# Antibody Fv variants against Pseudomonas HigA

The binder covered a surface of Pseudomonas killer suppression protein HigA made of an arginine-bearing helix, an acidic stretch running into a largely nonpolar loop, and a short strand. All structures and binding changes here came from computation, not experiment.

Target: MSLDISYSDKKLRNICEKESVAKRHFPLAVVRTLHRRIDDICAADDLFDLPVTLDFLSRIPPGSFSIALSEGYSALFCAVDQKMPTDVHGNVNWQMVRRIKLVEISRDA

Starting Fv: VH: EVQLVESGGGLVQPGGSLRLSCAASGFTFSIGFMHWVRQAPGKGLEWVASIVTKRGRTYYADSVKGRFTISADTSKNTAYLQMNSLRAEDTAVYYCARGLGLPHQLFFLYWGQGTLVTVSS VL: DIQMTQSPSSLSASVGDRVTITCRASQSISNLLAWYQQKPGKAPKLLIYSASNLQSGVPSRFSGSRSGTDFTLTISSLQPEDFATYYCQQVFDIPFTFGQGTKVEIK

Numbering is sequential along each chain, not a standard antibody scheme. H: and L: mark the binder's heavy and light chains, and unprefixed residues are HigA's. Each variant was compared with the parent, the best design up to that point.

## 1. H:33, H:102, L:32 and L:93

This variant combined F to Y at position H:33, L to D at H:102, L to S at L:32 and D to Y at L:93. Computed binding went down sharply, with no reliable pose. The parent's H:F33 had rested on D49 and L50, H:L102 on F48 and L:L32 on T53, while L:D93 paired with R36 and R37. Making nonpolar contacts polar may have hurt, but no mutation was isolated.

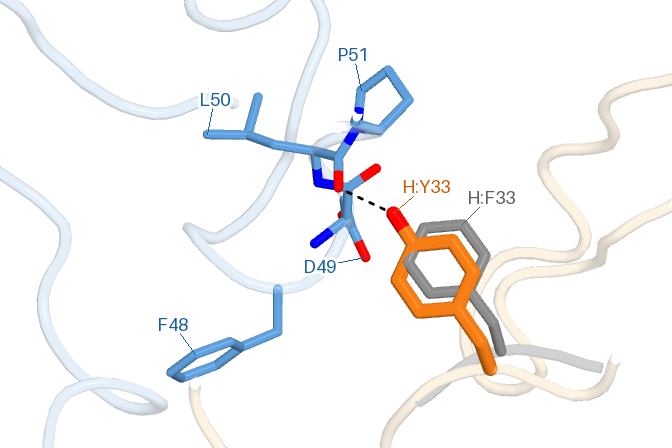
F to Y at H:33 beside F48, D49, L50 and P51, with the old side chain gray, the new orange and target residues blue. Only one of the repeated predictions is pictured each time, with dashes for its possible hydrogen bonds; the text counts only contacts that most of the models share.

## 2. L:93

With D to F at position L:93, in CDR-L3, predicted affinity rose. Salt bridges to R36 and R37 gave way to packing against both arginines and T33, and L:S28 gained a hydrogen bond to the E71 backbone. An aromatic ring can lie along arginine's flat, extended side chain, which may be worth more than solvent-exposed ion pairs. This became the parent.

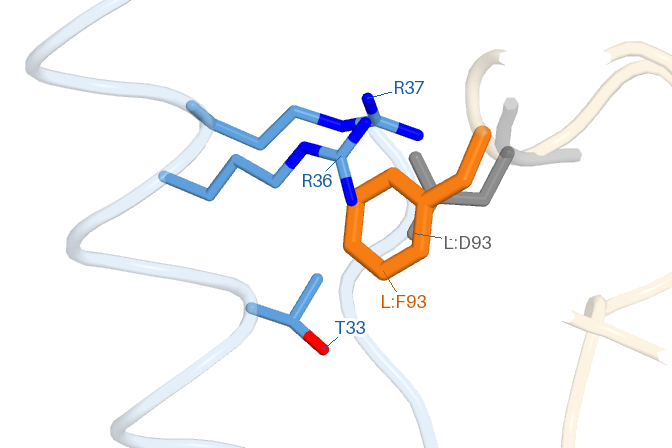
D to F at L:93, with T33, R36 and R37.

## 3. H:59

Y to M at position H:59, in CDR-H2, was inferior by the score. Both side chains touched P51, but nearby H:R57 left A43 for a salt bridge with D40. That shift may have been costly, or a flat ring may fit proline better than flexible methionine does.

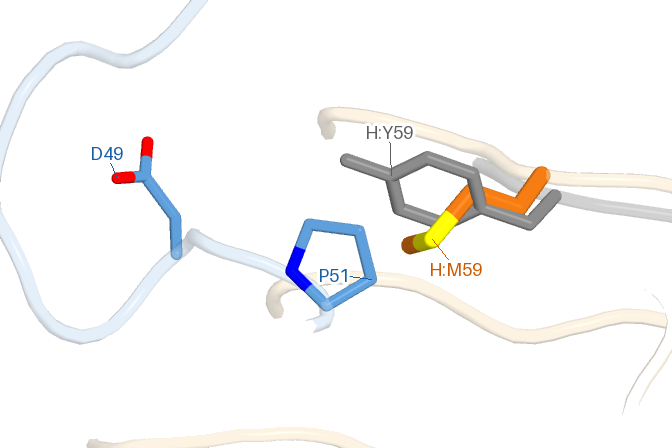
Y to M at H:59, with D49 and P51.

## 4. H:103

P to Y at position H:103, in CDR-H3, was predicted to be advantageous. Proline had touched L54 and F56; tyrosine lay against F48 and F56, and H:Q105 gained a hydrogen bond to the F48 backbone. The larger ring plausibly suited this aromatic patch. The mutation was kept.

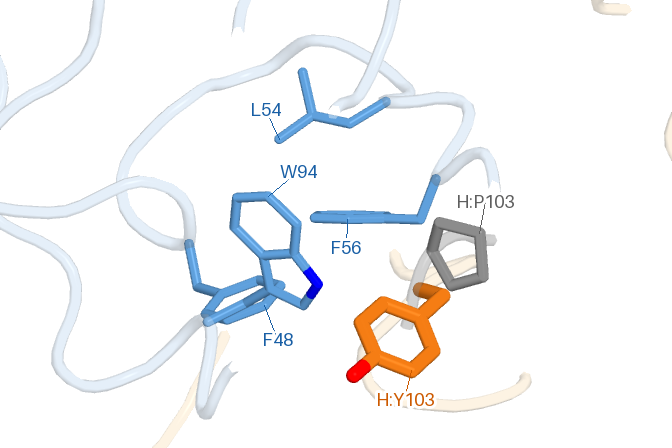
P to Y at H:103, with F48, L54, F56 and W94.

## 5. H:33, H:102, H:105 and L:93

Together, F to L at position H:33, L to S at H:102, Q to N at H:105 and F to D at L:93 had a strongly negative predicted effect. No dependable pose emerged. Smaller side chains now stood where the parent met D49 to P51, F48, Q95 and the arginine helix, so several losses may have added up.

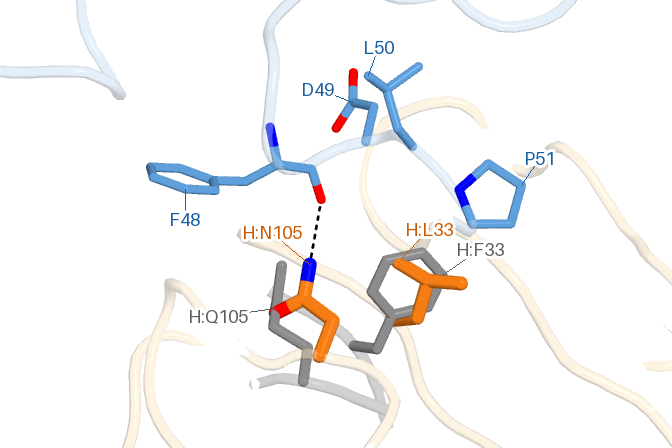
F to L at H:33 and Q to N at H:105, with F48, D49, L50 and P51.

## 6. H:106

After L to Q at position H:106, in CDR-H3, predicted affinity fell steeply. Glutamine touched P51 and V52 just as leucine had, so the contacts alone did not explain the drop. Its amide may have been buried there without a hydrogen-bond partner.

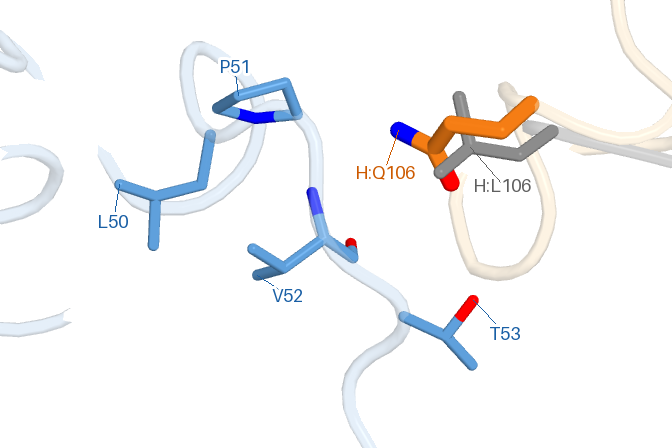
L to Q at H:106, with L50, P51, V52 and T53.

## 7. H:105

Q to L at position H:105, in CDR-H3, made computed binding go down. Leucine leaned on F48, but the hydrogen bond to that residue's backbone was gone. Nonpolar contact apparently did not repay its loss.

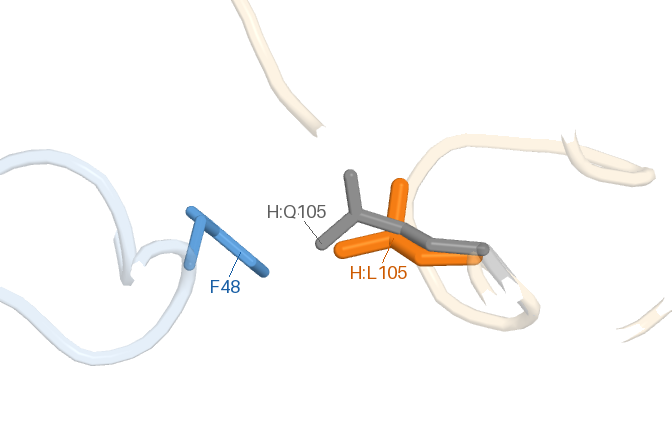
Q to L at H:105, with F48.

## 8. H:55, H:59, H:106 and L:93

The set of R to F at position H:55, Y to R at H:59, L to D at H:106 and F to L at L:93 was far inferior by the score and could not be placed with confidence. It altered contacts with D45, P51, V52 and the arginine helix. Putting charges against nonpolar P51 and V52 was one possible cause.

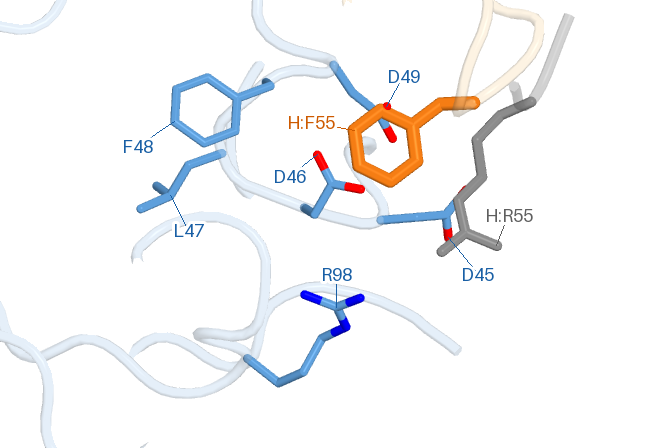
R to F at H:55, overlaid on the parent's pose, with D45 through D49 and R98.

## 9. L:28

S to P at position L:28, in CDR-L1, was predicted to be very damaging. Serine had contacted S70 and hydrogen-bonded to the E71 backbone, whereas proline only grazed them. Proline has neither a polar side chain nor a backbone NH to make that bond, and it may also have constrained the loop.

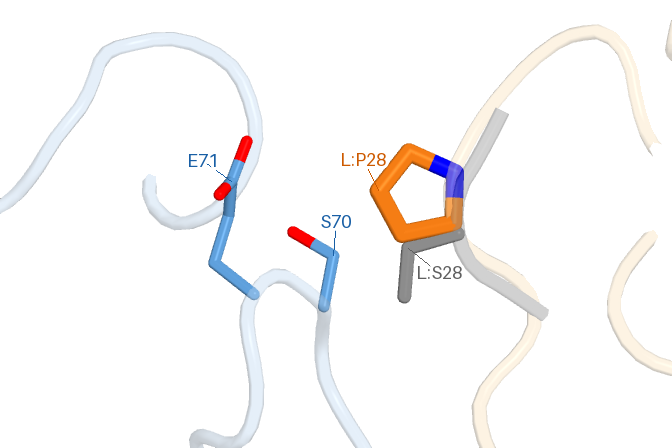
S to P at L:28, with S70 and E71.

## 10. H:55, H:101, H:102 and L:28

For R to N at position H:55, G to Q at H:101, L to Y at H:102 and S to D at L:28, the predicted effect was positive. In CDR-H2, H:R55 had touched D45 but sat near the like-charged R98; asparagine avoided that repulsion and hydrogen-bonded to D45 and D49. H:Y102 stayed on F48 but not Q95, L:D28 preserved the S70 and E71 contacts, and H:101 still had no steady partner. The credit could not be divided, and all four were carried forward.

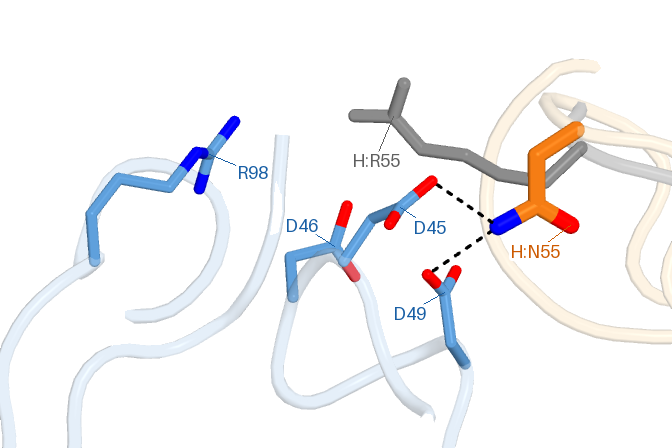
R to N at H:55, with D45, D46, D49 and R98.

## 11. H:33, H:57, H:103 and L:30

Predicted affinity fell far with F to V at position H:33, R to N at H:57, Y to Q at H:103 and S to R at L:30, and the pose was uncertain. The variant gave up rings on D49 to P51 and on F56, plus the H:R57 salt bridge to D49; any of these could have mattered. L:S30 had only brushed A68.

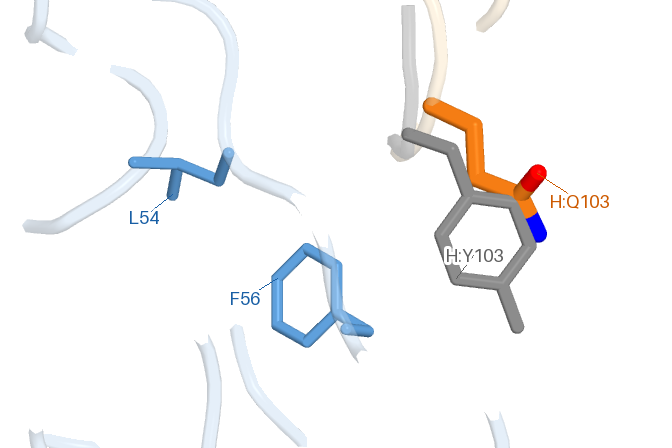
Y to Q at H:103, overlaid on the parent's pose, with L54 and F56.

## 12. H:32, H:102, H:103 and L:30

Combining G to L at position H:32, Y to S at H:102, Y to L at H:103 and S to K at L:30 sent computed binding down sharply. No convincing pose was found. The tyrosines covering F48 and F56 were removed, while bulk was added at positions that had scarcely reached F48 and A68. Lost packing or crowding could have been responsible.

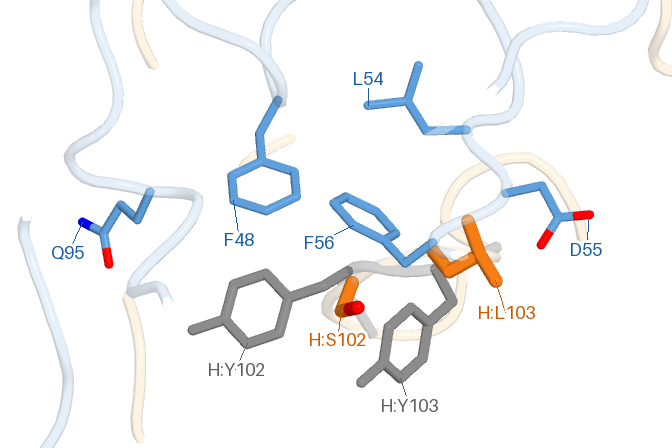
Y to L at H:103 and Y to S at H:102, overlaid on the parent's pose, with F48, L54, D55, F56 and Q95.

## 13. H:106

L to Q at position H:106, repeated on the newer parent, was predicted to be tolerated, with essentially no change. Glutamine kept the P51 contact, lost V52 and hydrogen-bonded to the L50 backbone. That partner, absent in variant 6, may have offset the cost of burying an amide. Leucine was retained.

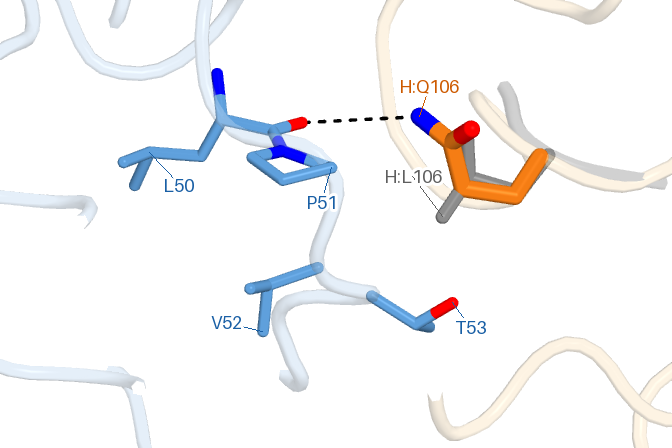
L to Q at H:106, with L50, P51, V52 and T53.

## 14. H:107

F to M at position H:107, in CDR-H3, left predicted affinity about level. Phenylalanine had only skimmed T53 and methionine made no lasting contact, suggesting a peripheral position. The parent stood.

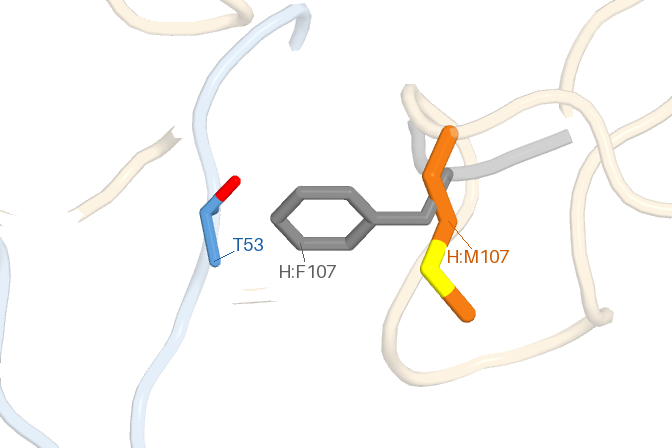
F to M at H:107, with T53.

## 15. L:93

F to D at position L:93 had a large negative predicted effect. The salt bridges to R36 and R37 returned, but the ring's packing on them and T33 disappeared, as did the L:I94 backbone hydrogen bond to R36. As in variant 2, covering the helix seemed to matter more than matching its charge.

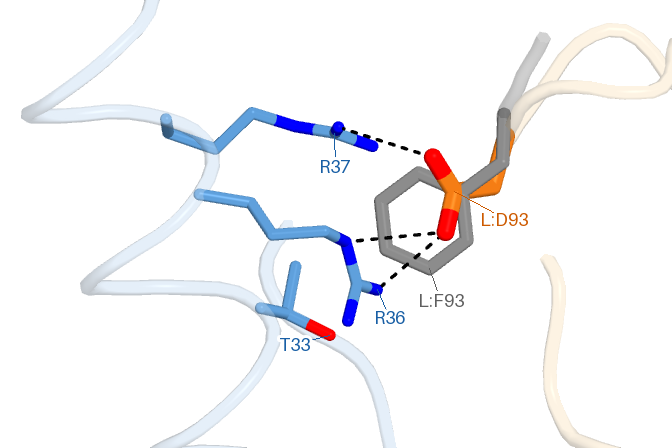
F to D at L:93, with T33, R36 and R37.

## What the predictions favored

Variant 10 was the best overall, far superior to the start by the score, with a moderately confident interface. It carried H:N55, H:Q101, H:Y102, H:Y103, L:D28 and L:F93.

Final Fv: VH: EVQLVESGGGLVQPGGSLRLSCAASGFTFSIGFMHWVRQAPGKGLEWVASIVTKNGRTYYADSVKGRFTISADTSKNTAYLQMNSLRAEDTAVYYCARGLQYYHQLFFLYWGQGTLVTVSS VL: DIQMTQSPSSLSASVGDRVTITCRASQDISNLLAWYQQKPGKAPKLLIYSASNLQSGVPSRFSGSRSGTDFTLTISSLQPEDFATYYCQQVFFIPFTFGQGTKVEIK

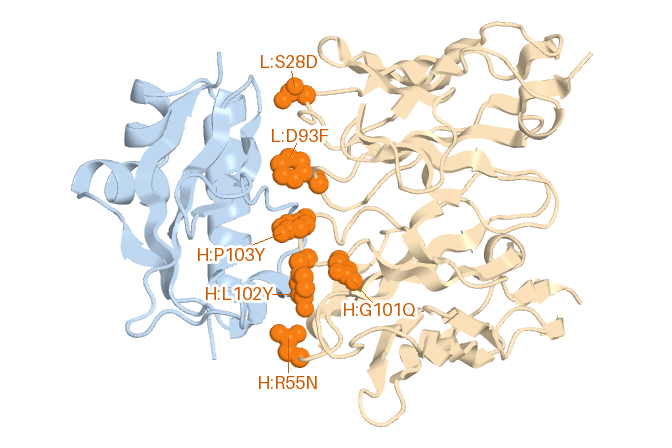
The final complex, with HigA pale blue, the binder pale orange and side chains that differ from the start as orange spheres.

Single mutations favored aromatic rings at L:93 against T33, R36 and R37, at H:103 near F48 and F56, and at H:59 on P51. They also favored polar residues able to hydrogen-bond to the target's backbone, at H:105 for F48 and L:28 for E71. Leucine was the safer choice at H:106 over P51 and V52, while H:107 tolerated methionine.

Evidence was weaker for H:F33 on D49 to P51, H:Y102 on F48, and H:N55 and H:R57 at the acidic stretch, since these changed only in combinations. The predictions argued against aspartate at L:93 despite the matching charge, proline at L:28, unpartnered polar groups on the nonpolar loop, and stripping several packing residues at once.